Researcher: How does an antibody grip a surface that mixes positive charges, which favor water or an acidic partner, with exposed hydrophobic side chains? That is the problem on this bacterial HicA family toxin, from a type II toxin-antitoxin system.

The target: MGKYQKLLSSILSGRSDANIEFDELCRLLERLGFEQRVRGSHHIFRKSGVHERPNLQSTGGKAKPYQVKQVREIITRYKLSE

The starting antibody Fv: VH: QVQLQESGPGLVKPSETLSLTCTVSGFSISDHNWHWVRQAPGKGLEWLGVIFVTEDTLYNTPFTSRLTISVDTSKNQFSLKLSSVTAADTAVYYCAREDKGYLDHWGQGTLVTVSS VL: EIVLTQSPDFQSVTPKEKVTITCRASQSLSYYLHWYQQKPDQSPKLLIKHASTLHSGIPSRFSGSGSGTDFTLTINSLEAEDAATYYCQQDYGAPFTFGQGTKLEIK

Modeller: All structures and binding effects here are computed predictions, not laboratory measurements. Numbering is sequential along each chain.

Researcher: Heavy-chain N33 grazes target H42, N55, Q57 and Y66. Does N33→S sacrifice binding strength?

Modeller: Yes, predicted strength falls sharply, and no reliable pose emerges. Asparagine's light contacts may matter more than they appear to.

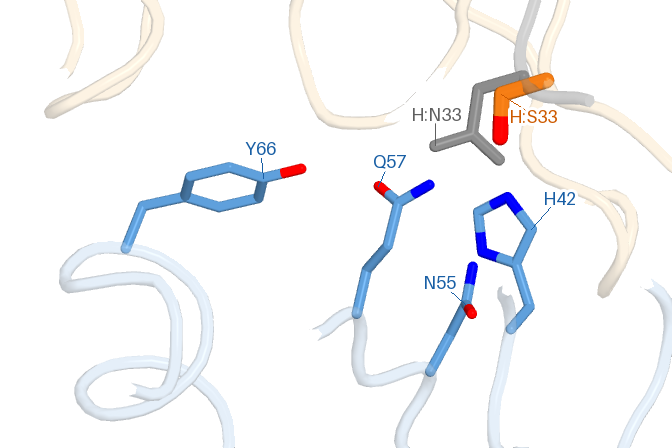
Heavy-chain N33→S, with the old side chain gray, the new one orange, and target H42, N55, Q57 and Y66 blue. Throughout, dashed lines are the polar contacts of just the one model drawn; the discussion ignores those that don't recur across predictions.

Researcher: Light-chain Y92 rests on target P65 and shares a backbone hydrogen bond with Y66. Does the Y92→N variant bind more tightly than the parent sequence, our best so far?

Modeller: No, less tightly in the prediction. Both contacts survive, so perhaps the small amide covers proline less well than an aromatic ring does.

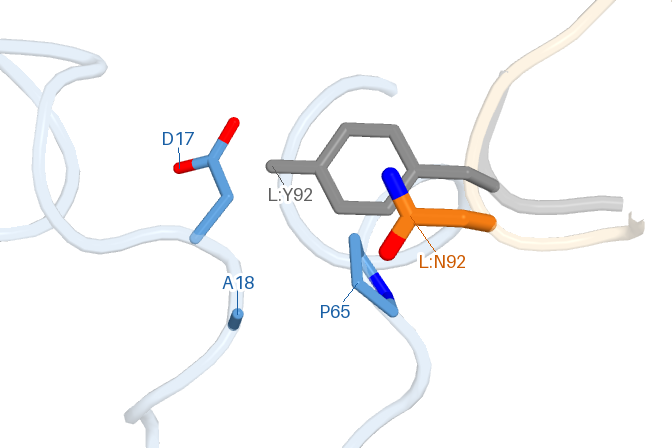
Light-chain Y92→N near target D17, A18 and P65.

Researcher: Heavy-chain S30 has a backbone hydrogen bond to target R39, and heavy-chain L58 brushes target Q70. If the parent sequence acquires S30→G and L58→Y, which way does binding move?

Modeller: Upward, most likely, and both swaps are kept. G30 and Y58 only skim those same partners. Heavy-chain K100 gains a backbone hydrogen bond to target K64, while heavy-chain E98 loses its salt bridge there. These contacts don't explain the gain, and neither swap can be credited alone.

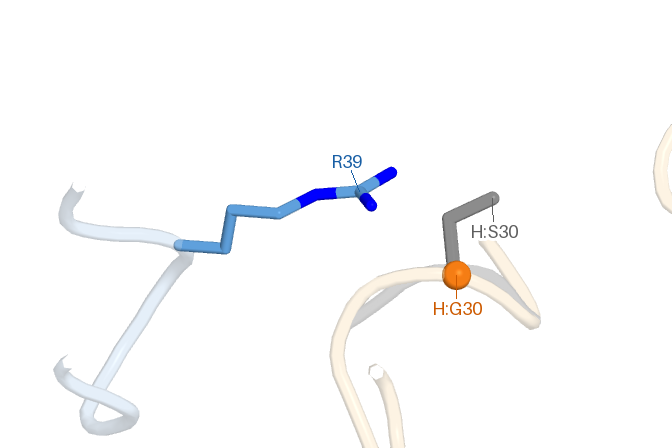
Heavy-chain S30→G beside target R39.

Researcher: In this new parent sequence, heavy-chain N33 still grazes target H42, N55, Q57 and Y66. Suppose I say N33→S impairs recognition here. True?

Modeller: True, predicted recognition suffers. Serine stays near target H42 and N55 but loses Q57 and Y66, suggesting it is too short to span the site.

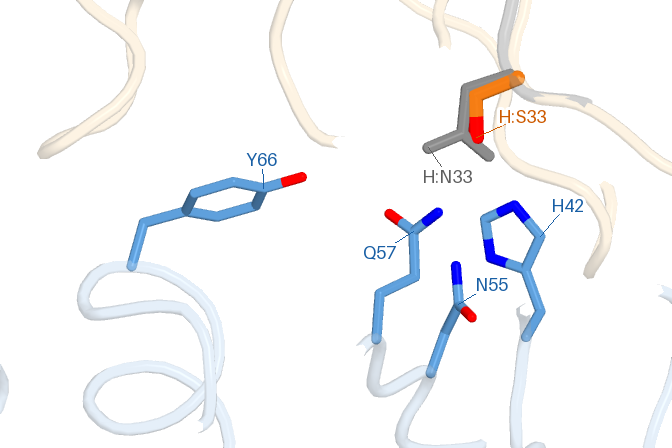
Heavy-chain N33→S among target H42, N55, Q57 and Y66.

Researcher: Light-chain Y32 lies against target T59 and P65, and light-chain F96 against target Y66. With Y32→Q and F96→V together, is the binder tighter or looser?

Modeller: Much looser, by prediction, with no dependable pose. Removing both rings probably strips away packing surface, though this step cannot apportion the blame.

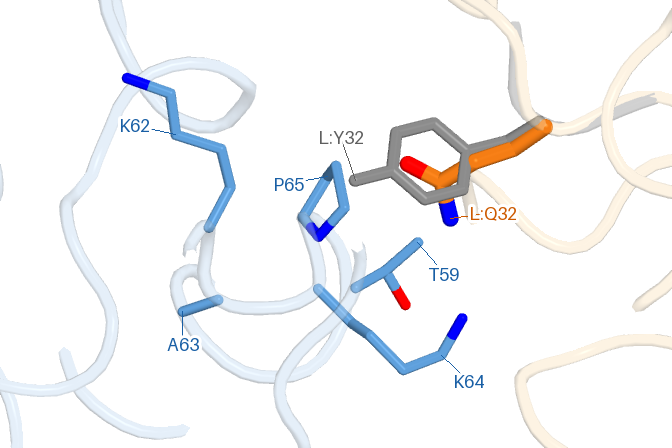
Light-chain Y32→Q, overlaid on the earlier pose, near target T59, K64 and P65.

Researcher: Light-chain D91 forms a salt bridge with target K64. Tell me whether D91→N raises, lowers or preserves binding.

Modeller: It greatly lowers predicted binding, leaving the pose uncertain. Asparagine is similar in size but neutral, which points to the lost charge pairing.

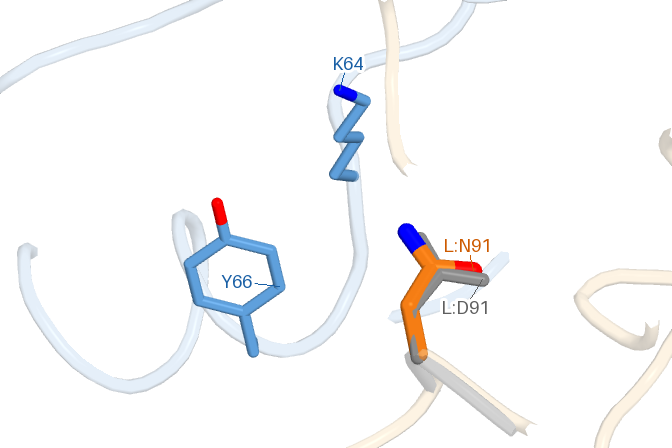
Light-chain D91→N near target K64 and Y66.

Researcher: Back at heavy-chain N33, with its faint contacts to target H42, N55, Q57 and Y66, does N33→F sacrifice strength?

Modeller: Yes, the computed loss is large, and no convincing complex forms. A bulky nonpolar ring may crowd this mostly polar spot, where shrinking the residue also hurts.

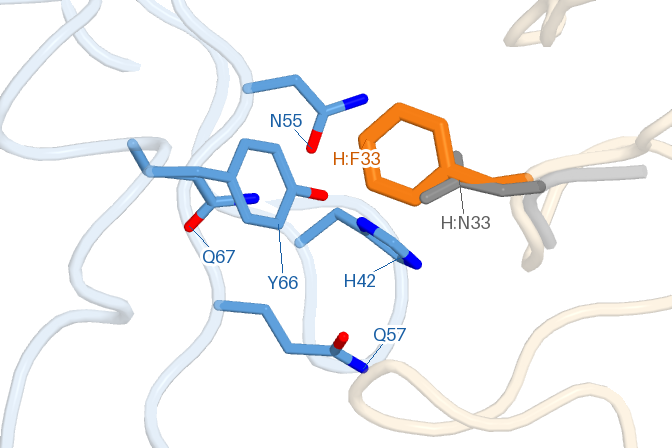
Heavy-chain N33→F among target H42, N55, Q57 and Y66.

Researcher: Heavy-chain F52 sits against target Y66. Does the F52→R variant bind more tightly than the parent sequence?

Modeller: No, it is expected to bind far less tightly, and its placement is unresolved. Arginine likely forfeits ring packing while bringing positive charge to an already basic surface.

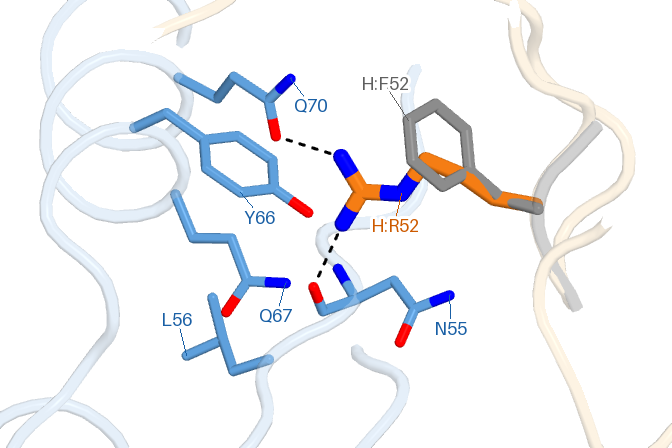
Heavy-chain F52→R near target N55, Y66 and Q70.

Researcher: If that ring against target Y66 is replaced through heavy-chain F52→I instead, where does binding go?

Modeller: Steeply downward, most likely, again without a trustworthy pose. Hydrophobicity alone seems insufficient, and both swaps suggest a need for the flat aromatic face.

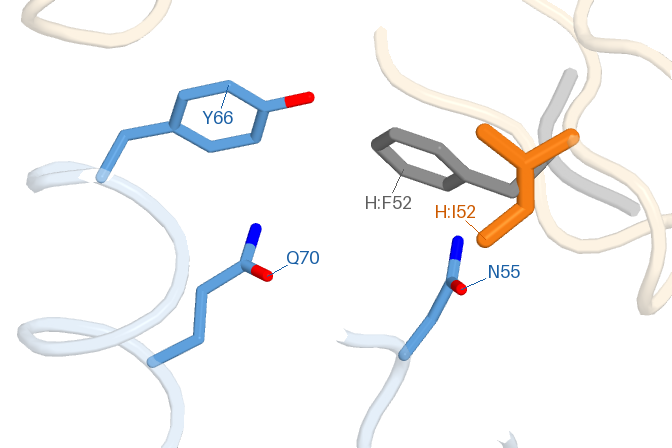
Heavy-chain F52→I near target N55, Y66 and Q70.

Researcher: Heavy-chain K100 hydrogen-bonds to the backbone of target S58 and, through its own backbone, to target K64. K100→D would impair recognition: true?

Modeller: Not true; predicted recognition improves, and the swap is kept. Aspartate retains the backbone bond, adds a salt bridge to target K64, and both touches and hydrogen-bonds to T59. Heavy-chain D31 also regains its starting salt bridge with target R39. Turning repulsion between lysines into attraction plausibly explains the gain.

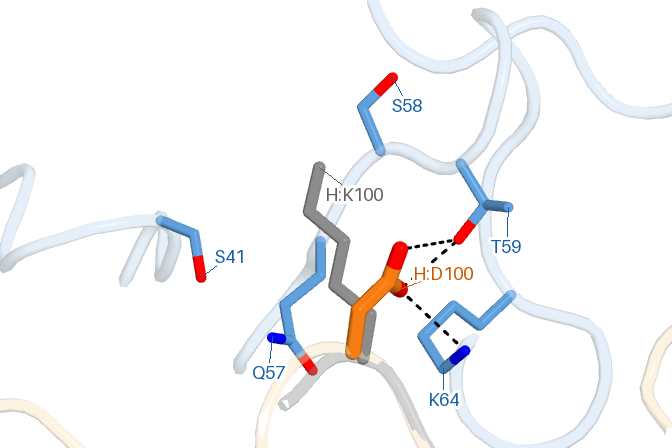
Heavy-chain K100→D beside target S58, T59 and K64.

Researcher: Heavy-chain T54 nestles against target I44 and R53, with a backbone hydrogen bond to R53. Is the T54→S variant tighter or looser than the parent sequence?

Modeller: Much tighter, as modelled, so it carries forward. Serine keeps that packing and hydrogen-bonds to the backbone of target R53, as heavy-chain D56 now does too. Heavy-chain F52 gains contact with target N55, and heavy-chain V53 with target R39, although light-chain Y31 loses its hydrogen bond to target T59. Dropping a methyl group may let the loop settle closer.

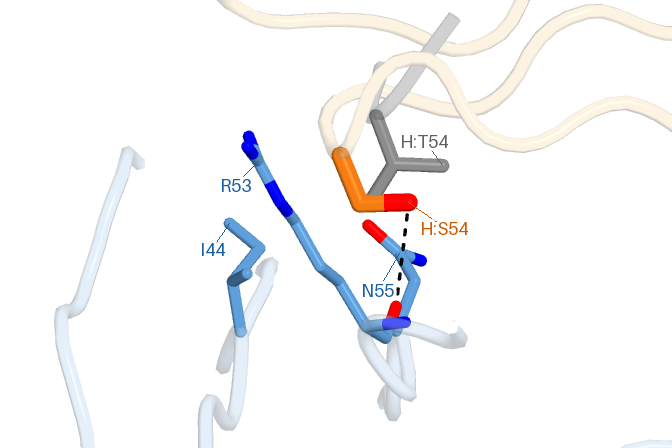
Heavy-chain T54→S beside target I44, R53 and N55.

Researcher: Heavy-chain N33 skims target H42, N55, Q57 and Y66, while light-chain A94 abuts that same Y66. Does pairing N33→Q with A94→W raise, lower or preserve binding?

Modeller: It lowers predicted binding severely, and no clear pose remains. Both residues grow, so crowding is plausible, but either could be responsible.

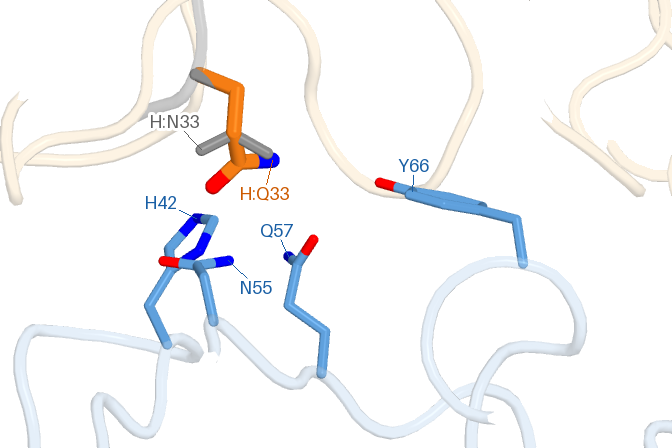
Heavy-chain N33→Q, overlaid on the earlier pose, among target H42, N55, Q57 and Y66.

Researcher: Light-chain F96 leans on target Y66. Does F96→V by itself sacrifice strength?

Modeller: Yes, a great deal of predicted strength. Valine makes no stable target contact, apparently lacking the reach. This swap could account for the earlier paired loss, so the effect of light-chain Y32→Q remains unknown.

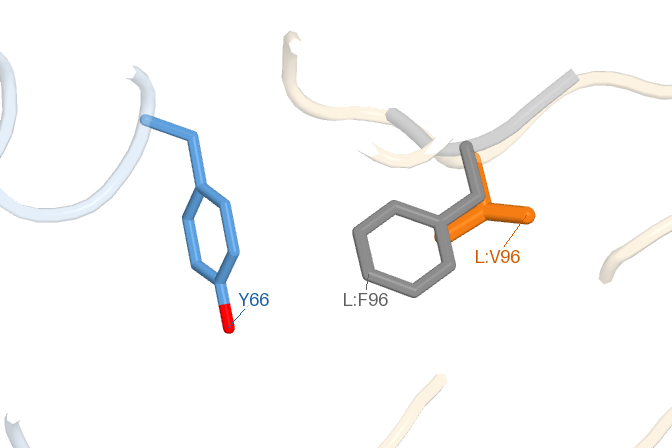
Light-chain F96→V beside target Y66.

Researcher: Heavy-chain D56 rests on target R53 and hydrogen-bonds to its backbone. Does the D56→W variant bind more tightly?

Modeller: No, less tightly, by prediction. Tryptophan spreads over target E52, R53, P54 and Q70 but loses the hydrogen bond. Wider contact seemingly cannot replace a well-placed polar group.

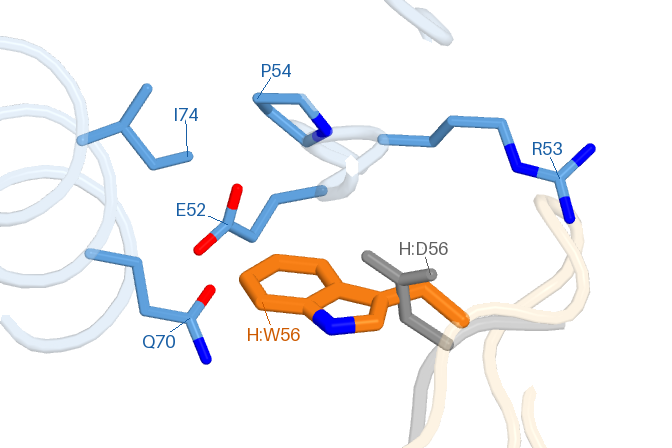
Heavy-chain D56→W near target E52, R53, P54 and Q70.

Researcher: Heavy-chain G30 now has a backbone hydrogen bond to target R39. If the parent sequence acquires G30→Q, which way does binding move?

Modeller: Probably nowhere; the prediction stays about flat, and glycine remains. Glutamine lies against target R39 in place of the hydrogen bond, perhaps an even trade.

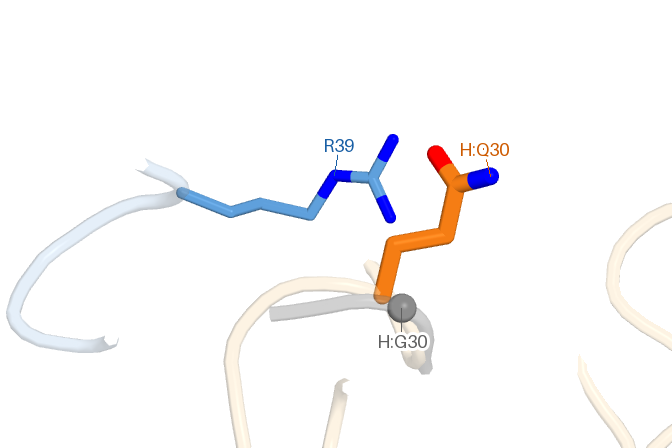
Heavy-chain G30→Q beside target R39.

Researcher: Light-chain D91 still pairs with target K64. D91→R would impair recognition: true?

Modeller: True, modelled recognition is impaired. The salt bridge disappears, and arginine only brushes target Y66. Heavy-chain S54 gains a backbone hydrogen bond to target N55 and heavy-chain Y58 meets target Q70, while heavy-chain V53 leaves target R39. Both swaps here suggest the acid matters, though charge alone cannot explain why arginine costs less than asparagine does in an earlier parent sequence.

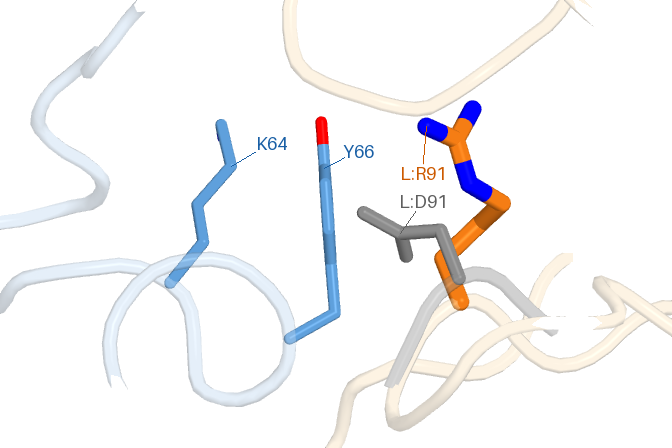
Light-chain D91→R near target K64 and Y66.

Researcher: Which design is best overall?

Modeller: The one carrying heavy-chain S30→G, T54→S, L58→Y and K100→D. It has a confidently modelled interface and is predicted to bind far better than the start.

Its sequence: VH: QVQLQESGPGLVKPSETLSLTCTVSGFSIGDHNWHWVRQAPGKGLEWLGVIFVSEDTYYNTPFTSRLTISVDTSKNQFSLKLSSVTAADTAVYYCAREDDGYLDHWGQGTLVTVSS VL: EIVLTQSPDFQSVTPKEKVTITCRASQSLSYYLHWYQQKPDQSPKLLIKHASTLHSGIPSRFSGSGSGTDFTLTINSLEAEDAATYYCQQDYGAPFTFGQGTKLEIK

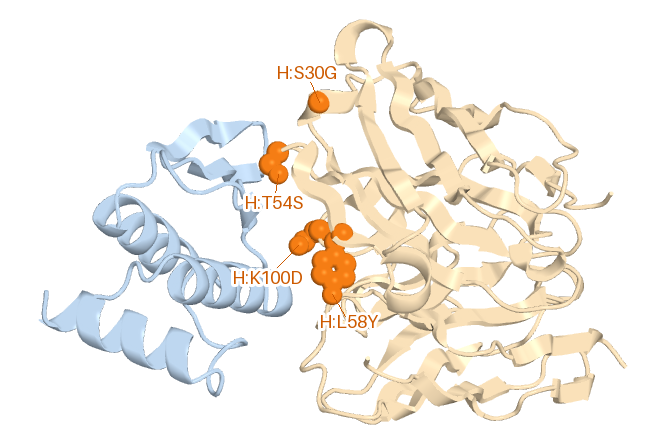
The final complex, with the target pale blue, the binder pale orange and the changed side chains as orange spheres.

Researcher: What does this target want from a binder?

Modeller: The predictions favor acids at light-chain 91 and heavy-chain 100, both paired with target K64. They favor aromatic rings at heavy-chain 52 and light-chain 96 against target Y66, and at light-chain 92 against target P65. Along the backbone of target R53, they prefer compact hydrogen-bonding residues: serine at heavy-chain 54 and aspartate at 56. Heavy-chain D31 and V53 and light-chain Y31, Y32, H50 and A94 also make contacts, but none is varied alone.

Heavy-chain 30 tolerates glycine or glutamine, whereas heavy-chain 33 does best as asparagine despite its faint contacts. The predictions argue against removing the rings around target P65 and Y66, placing positive charge near target K64, or giving up a hydrogen bond for bulk.